# Substitutions in a nanobody against an EthD domain-containing protein

The target is an EthD domain-containing protein from Hypocreales.

Target sequence: MSYVVTVLYPHREGATFDHKYYLDKHMPLVDRHWKPAGLQKWEIVDFDFSADGKAPQFSVAAVLTWKDEESSKAALAGPGGAEIVGDIVKFSSEQPIIIAGRLAATG

Starting nanobody, numbered sequentially along the chain: QVQLQESGGGLVQPGGSLRLSCAASGSTFIIFAMGWYRQAPGKQRELVAAIITNAWTYYADSVKGRFTISRDNAKNTVYLQMNSLKPEDTAVYYCTAITFTSEPIYWGQGTQVTVSS

Structure prediction before any mutation:
């Protein structure tokens, strides 16, 4: 059963996110380590709207779809995880929030 | 900065068990993950086990079913329970910590594990 790991970068006054580095350097690093380990796709969402009229609580999300839960756990905790987590400071002023769960349905 | 202190290494017969411990001290920033690498003489250092939470662990294929990693976040301590030890497990074992900083991996000084008759 597919498993989804969502990485959320908080939106705060003064927070920075280097989109060019992220797409040109960080995501290729993710591909090199995690595609062989069971990452099936990644999707990046740039948030620009909140229905309450305020700034969105998050600026960027990475939605990572994995073959299964075991693959996602091994990858995040394994050799590539250290390199990928350590690269975050190069593009984000904010420490991300990471949540994960099974893919319960699609439409 | 984070300082890592390993303990629990030693000499053990094949089939025996050891429990390694690693305590992190120093900075108050959050440790994302902890783990154990090992290096045998003449070999490259390899990741043996790692942990984010007790539900989020990694094991090298060579140790699956024999080694168990666990973490006590209150003590900033990681443990490696090593059962059914084999001569090929002989190595220096290094504790690691991963943080959200420009220094992504911190390393301990290492503890020797020797599995021999």
């Amino acid at each position: 059963m597919s498993y989804v790991v969502t990485v959320l970068y908080p939106h705060r006054e003064g927070a920075t996110f280097d989109h060019k580095y992220y797409l040109d350097k960080h995501m290729p690093l993710v591909d090199r380590h995690w595609k062989p380990a069971g990452l099936q796709k990644w999707e990046i969402v740039d948030f620009d709207f909140s229905a309450d009229g305020k700034a969105p609580q998050f600026s960027v999300a990475a939605v990572l779809t994995w073959k299964d839960e075991e693959s996602s756990k091994a990858a995040l905790a394994g050799p590539g995880g250290a390199e990928i987590v350590g690269d975050i400071v190069k593009f984000s002023s904010e420490q991300p929030i990471i949540i994960a769960g099974r893919l319960a349905a699609t439409g | 900065q984070v300082q890592l202190q390993e303990s629990g290494g030693g000499l053990v017969q094949p089939g025996g068990s050891l429990r390694l411990s690693c305590a992190a001290s120093g900075s108050t920033f959050i440790i994302f993950a902890m783990g154990w690498y090992r290096q045998a003489p003449g070999k490259q250092r390899e990741l043996v086990a790692a942990i984010i939470t007790n539900a989020w662990t990694y094991y090298a294929d060579s140790v699956k079913g024999r080694f168990t990693i666990s973490r006590d976040n209150a003590k900033n301590t990681v443990y490696l329970q090593m059962n059914s030890l084999k001569p090929e497990d002989t190595a220096v074992y290094y504790c690691t910590a991963i943080t959200f900083t420009s220094e992504p991996i911190y390393w301990g000084q290492g503890t020797q594990v020797t599995v021999s008759s």

None of these binders has been made or assayed, and all structures and binding effects are computed predictions.

1. Consider F32D, in CDR1. It is predicted to hurt binding severely. In the starting design, F32 rests against target V85 and I98, whereas aspartate makes no steady contact. Binder I98 also loses target V85, and binder F100 loses target I88 and P96. A short, charged side chain probably suits this hydrophobic patch poorly. The starting design remains the parent sequence, on which the next variant is built.

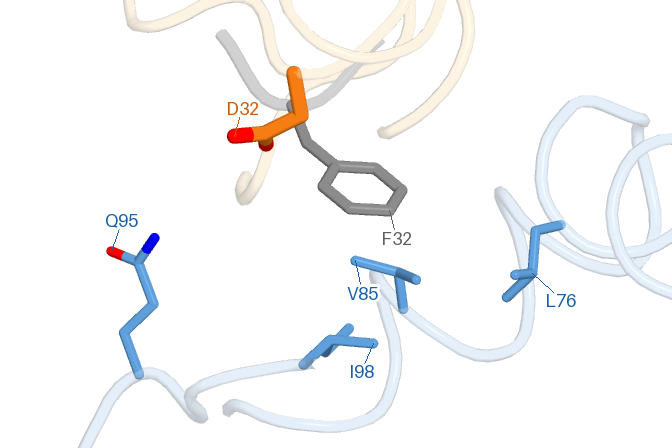
F32D with target L76, V85, Q95 and I98, showing the old side chain in gray, the new one in orange and target residues in blue. The close-ups each come from a single predicted structure, whose polar contacts are dashed; the text goes by what most predictions agree on, which may be fewer bonds.

2. In terms of predicted binding, the F32Y variant is essentially unchanged. Tyrosine keeps the contact with target V85, though not the one with target I98. The retained aromatic ring seems to cover enough of the patch, while the hydroxyl brings no evident gain. The parent sequence keeps F32.

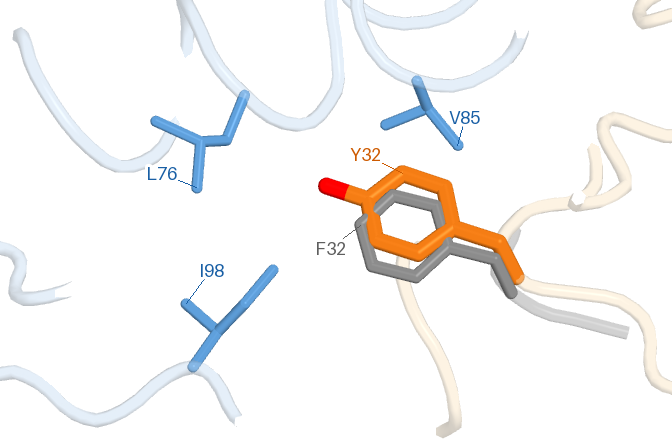
F32Y with target L76, V85 and I98.

3. For I30S, in CDR1, the predicted effect on binding is favorable. Isoleucine and serine both only graze target Q95, so the contacts do not explain the gain. A small polar residue may simply suit the edge of the interface better than a hydrophobic one with little to bury. I30S joins the parent sequence.

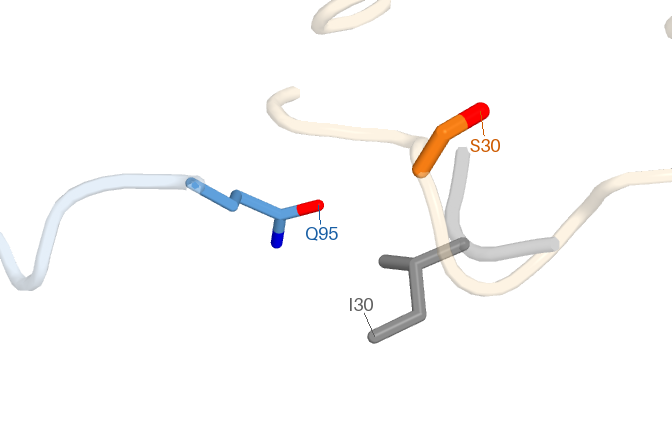
I30S with target Q95.

4. Next is Y58F, in CDR2. It is expected to make little difference to binding. Y58 lies against K73 and A74 on a target helix, and phenylalanine keeps the A74 contact. The hydroxyl appears dispensable as long as the ring is present. The substitution is not carried forward.

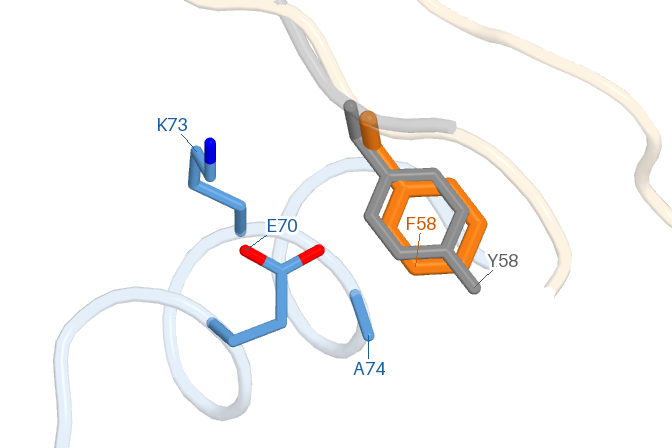
Y58F with target E70, K73 and A74.

5. Modelled binding of the I98V variant is impaired. Binder I98, in CDR3, reaches target A77, A82 and V85, but valine, one carbon smaller, reaches only A82. A new contact between binder F100 and target I98 does not make up the difference. The extra length of isoleucine probably helps fill the space between these nonpolar target residues, and the parent sequence retains it.

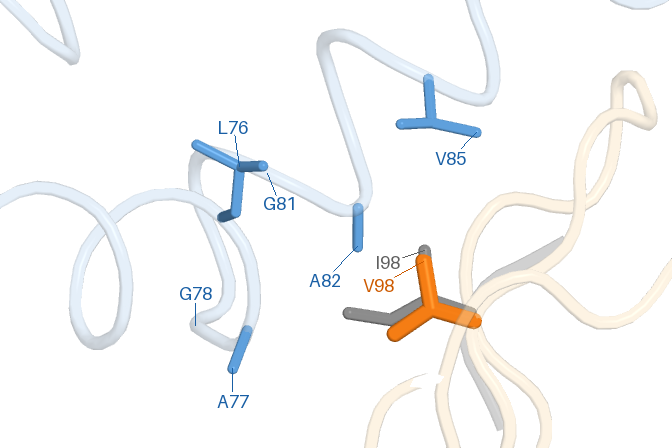
Binder I98V with target L76, A77, G78, G81, A82 and V85.

6. For F29E, in CDR1, the prediction is no appreciable effect on binding. Both side chains merely brush target Q95. Tolerance of so sharp a chemical change, from aromatic to acidic, suggests that this position contributes little to the interface. The parent sequence stays as it is.

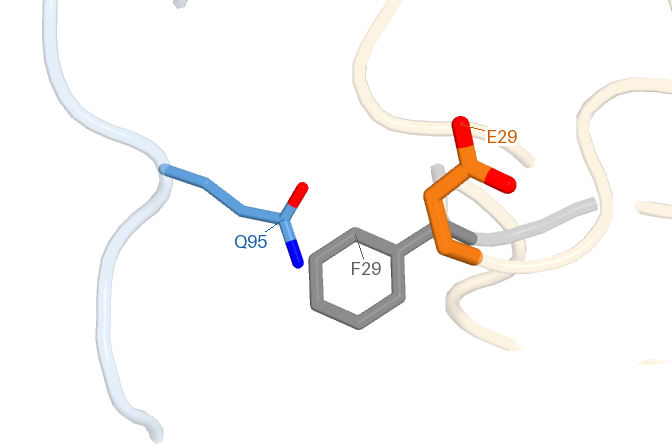
F29E with target Q95.

7. Consider F29R/Y58N/S102A, which alters all three CDRs. It is predicted to hurt binding. R29 forms a backbone hydrogen bond to target Q95, N58 keeps target A74 but loses K73, and position 102 remains marginal, now touching only target V89. Binder I52 gains target L76, but binder L47 loses target A77, and the hydrogen bonds from binder W56 to target E69 and binder T57 to target K73 disappear. Removal of the ring at 58 may unsettle CDR2, although the variant does not isolate that change. None of the three is kept.

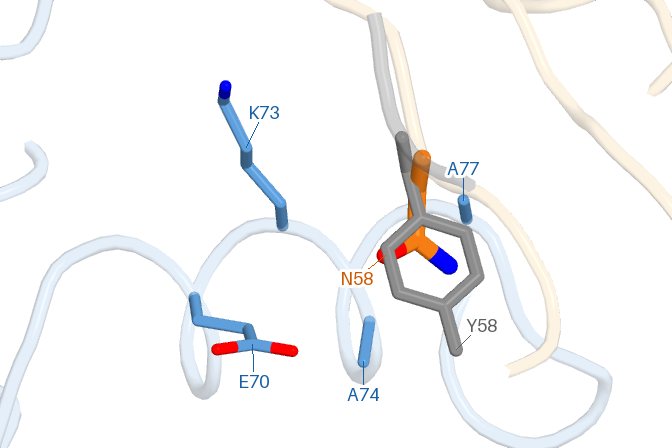
Y58N with target E70, K73, A74 and A77.

8. In terms of computed binding, the F32V variant is greatly impaired. In the current parent sequence, F32 spans target L76, V85 and I98, while valine makes only glancing contact with V85. Hydrophobicity alone appears insufficient here, probably because the side chain must also be large enough to reach the patch. F32 stays.

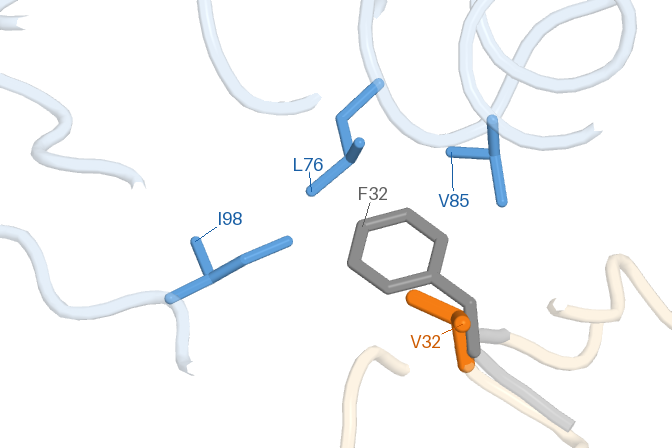
F32V with target L76, V85 and I98.

9. For W56Y, in CDR2, the predicted effect on binding is unfavorable. Tryptophan contacts target Y3, E69, K73, L76 and A100 and forms a hydrogen bond to E69. Tyrosine retains only Y3 and K73, although binder I52 picks up target L76. The larger indole seems better able to bridge the target's helix and strands while placing a donor near its glutamate. W56 is retained.

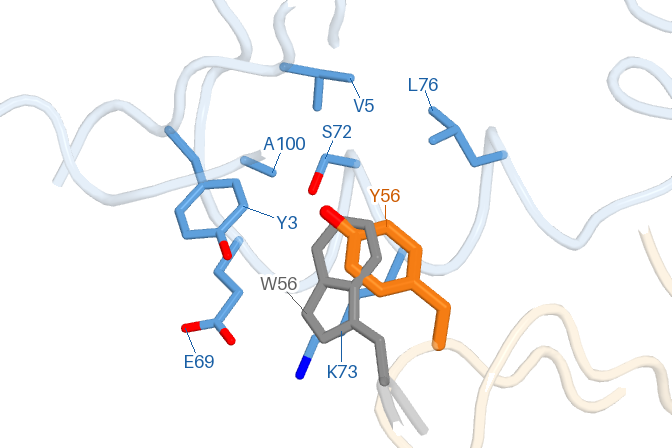
W56Y with target Y3, V5, E69, S72, K73, L76 and A100.

10. Next is F32Y/T57E/Y58S, in CDR1 and CDR2. It is expected to weaken binding. Y32 contacts target V85 and I98 and hydrogen bonds to the backbone of target L76. E57 preserves the backbone hydrogen bond to target K73, and S58 keeps K73 but loses target A74. Binder I52 and P104 gain target L76 and G86, respectively, while binder W56 loses its bond to target E69. Since F32Y alone is neutral, suspicion falls on the CDR2 pair, and the loss of the ring at 58 echoes variant 7. The set is not adopted.

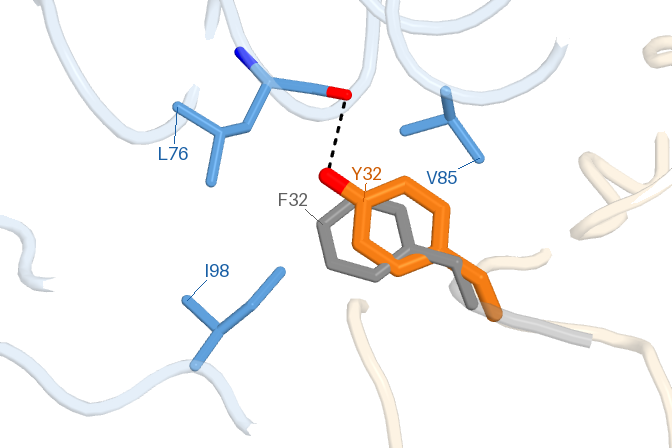
F32Y with target L76, V85 and I98.

11. Modelled binding of the P104E variant is improved. In CDR3, proline sits against target A82, which glutamate only skims. Neighboring binder E103, however, now settles against target E83 and G86, despite bringing its negative charge close to that of E83. Removing the proline may let the loop adjust, making the benefit indirect. The parent sequence now carries I30S/P104E.

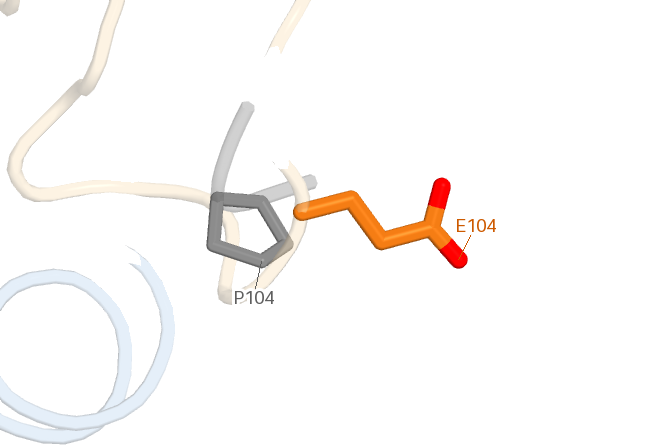
P104E, with the old binder laid onto the new pose and no target residue close enough to be drawn.

12. For E103P, in CDR3, the prediction is no clear effect on binding. E103 contacts target E83 and G86 and forms a salt bridge with target K90, but lies near the like charges of target E83 and D87. Proline keeps the E83 contact and adds a hydrogen bond between their backbones. Relief of repulsion and the new bond may roughly offset the lost salt bridge. The parent sequence is unchanged.

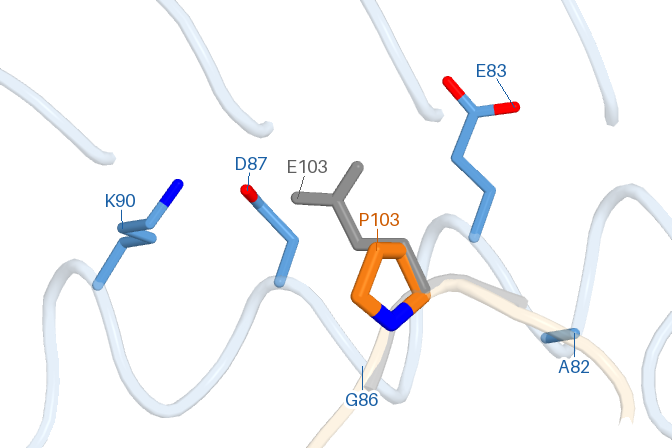
E103P with target A82, E83, G86, D87 and K90.

13. Consider F32I. It is predicted to hurt binding. Isoleucine holds target V85 but gives up target L76 and I98. In addition, binder F100 loses target P96 and binder E103 loses target G86. As with valine, a branched aliphatic side chain appears unable to replace the broad face of the ring. F32 is kept.

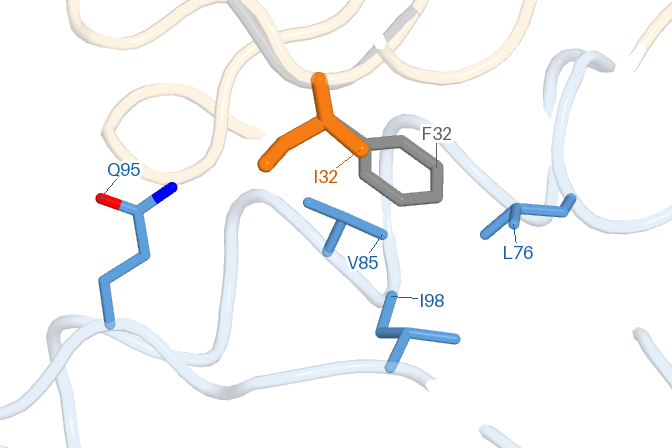
F32I with target L76, V85, Q95 and I98.

14. In terms of predicted binding, the Y59G variant is about the same as the parent sequence. This CDR2 position has only slight contact with target E70, with or without a side chain, so its ring probably does little at the interface. The substitution is not taken up.

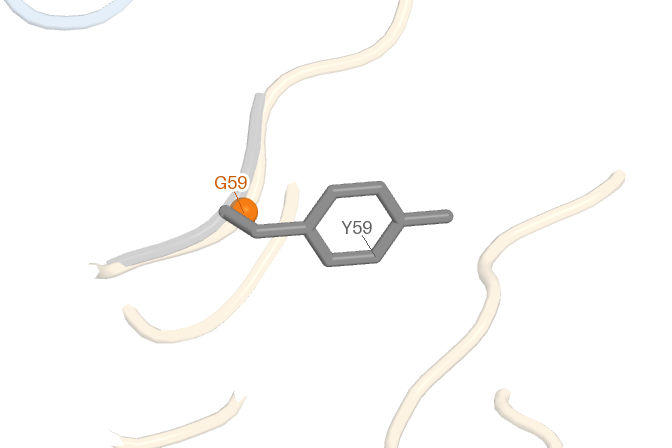
Y59G, with no target residue close enough to be drawn.

15. For F32L/I52V/S102R, spread over the three CDRs, the computed effect on binding is unfavorable. L32 still reaches target L76, V85 and I98, and R102, like serine, only grazes target A82 and G86. I52 leans on target K73 and L76, whereas V52 scarcely reaches L76. Binder W56 gains a hydrogen bond to target Y3 but loses target A100, and the charge of binder E103 is no longer close to target E83. Looser packing at 52 is a plausible cause, but cannot be separated from the other changes. None is carried forward.

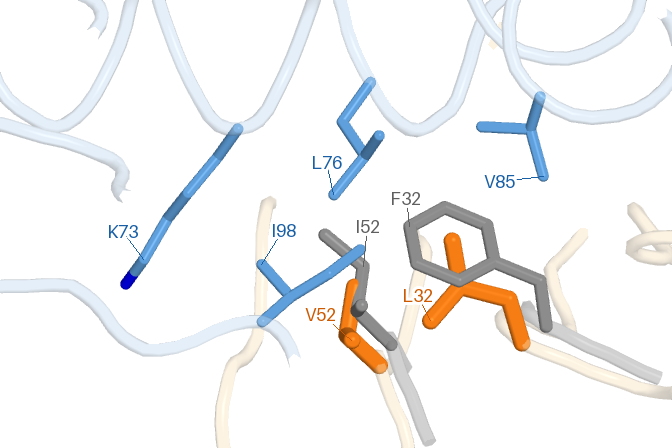
F32L and I52V with target K73, L76, V85 and I98.

16. Next is I105L, in CDR3. It is expected to leave binding much as it is. Isoleucine contacts target P79 and A82, while leucine keeps only A82. Either aliphatic shape seems adequate against this small nonpolar residue. The parent sequence keeps I105.

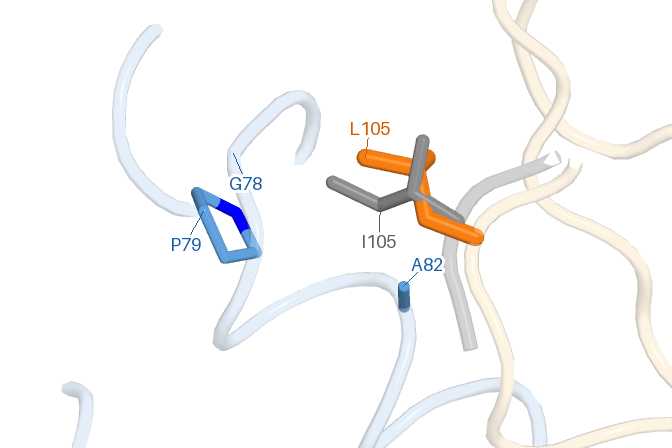
I105L with target G78, P79 and A82.

17. Modelled binding of the Y58W variant is essentially unchanged. Tryptophan lies against target K73 and A74, just as tyrosine does. Together with Y58F, this suggests that any of the three aromatic side chains can cover this stretch of helix, with no reward for extra size. Y58 stays.

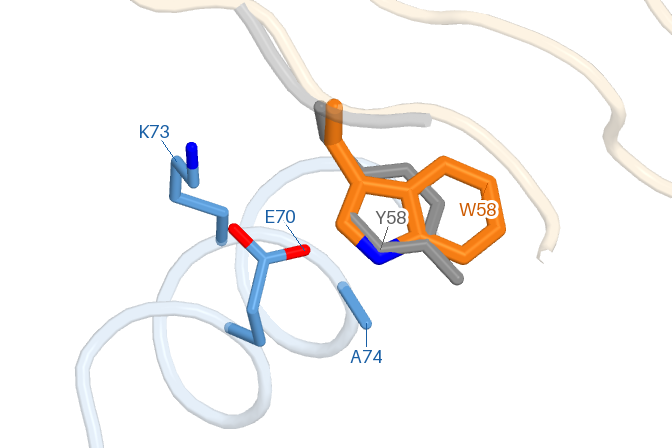
Y58W with target E70, K73 and A74.

18. For E104Q, the prediction is no appreciable effect on binding. Glutamine, like glutamate, makes only faint contact with target A82. The negative charge thus appears unnecessary, which supports the idea that P104E helps by removing proline from CDR3. E104 is retained.

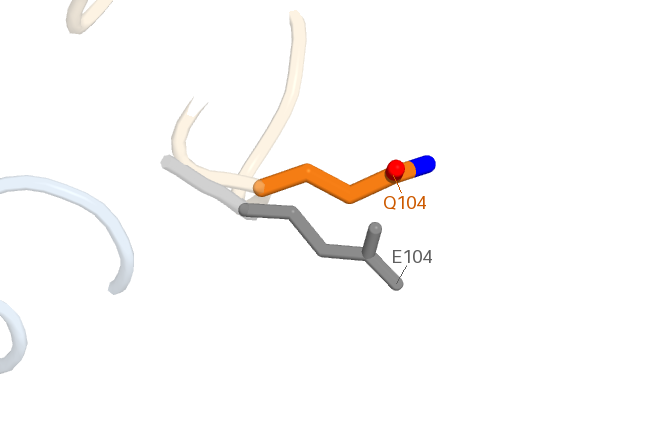
E104Q, with no target residue close enough to be drawn.

19. Consider F29S/T53M/E103P, with one substitution in each CDR. It is predicted to help binding. Position 29 still just brushes target Q95, and neither residue at 53 makes steady contact. P103 rests on target E83, giving up the contact with target G86 and the salt bridge with target K90, but removing a negative charge near target E83 and D87. Because E103P alone is neutral, the contacts do not explain the gain, and no single substitution can be credited. All three are kept.

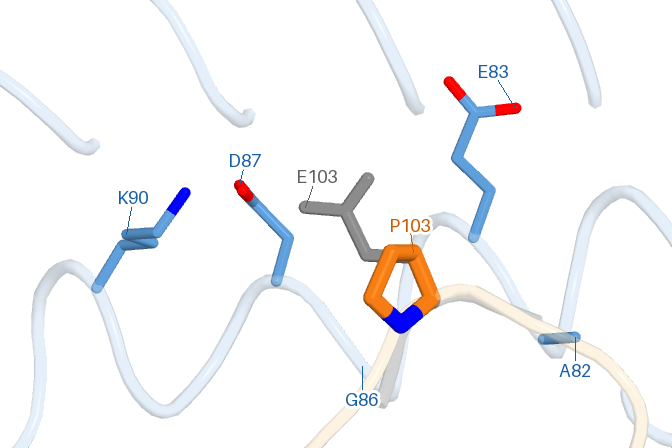
E103P with target A82, E83, G86, D87 and K90.

The best design carries F29S/I30S/T53M/E103P/P104E. It is predicted to bind far better than the starting nanobody, and its interface is modelled with confidence.

Final sequence: QVQLQESGGGLVQPGGSLRLSCAASGSTSSIFAMGWYRQAPGKQRELVAAIIMNAWTYYADSVKGRFTISRDNAKNTVYLQMNSLKPEDTAVYYCTAITFTSPEIYWGQGTQVTVSS

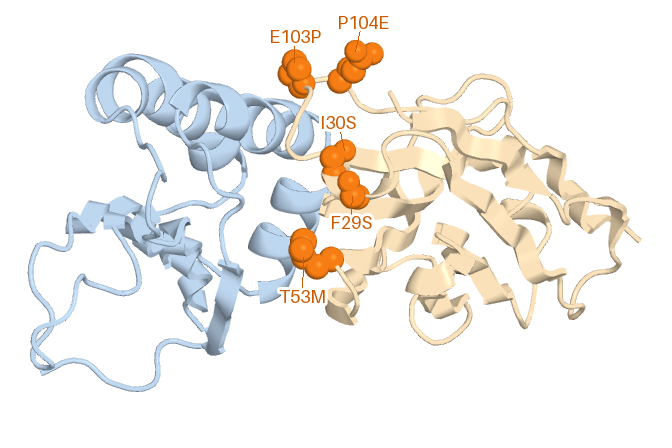
The whole final complex, with the target in pale blue, the binder in pale orange and the side chains that differ from the start as orange spheres.

The predictions favor a binder that covers the target's largely nonpolar surface with aromatic and long aliphatic side chains. Position 32 is best served by phenylalanine, with tyrosine tolerated, over target L76, V85 and I98. Position 56 favors tryptophan, which spans target Y3, K73, L76 and A100 and hydrogen bonds to target E69. Position 58 accepts phenylalanine, tyrosine or tryptophan beside target K73 and A74. Near target A82, binder position 98 prefers isoleucine to valine, while 105 takes isoleucine or leucine.

Other contacts in the final model come from residues never varied alone. Binder I52 meets target K73, L76 and A77, and binder F100 covers target V85, I88, Q95 and P96. Binder T57 makes a backbone hydrogen bond to target K73. From the framework, L47 contacts target A77 and K64 forms a salt bridge with target E70.

The predicted gains arise around this core, from serine at 30, glutamate or glutamine in place of proline at 104, and F29S/T53M/E103P as a set. The predictions argue against aspartate, valine or isoleucine at 32 and against shrinking binder W56 or I98. Less certainly, since the evidence comes from combined substitutions, they also disfavor shortening I52 or placing a small polar residue at 58.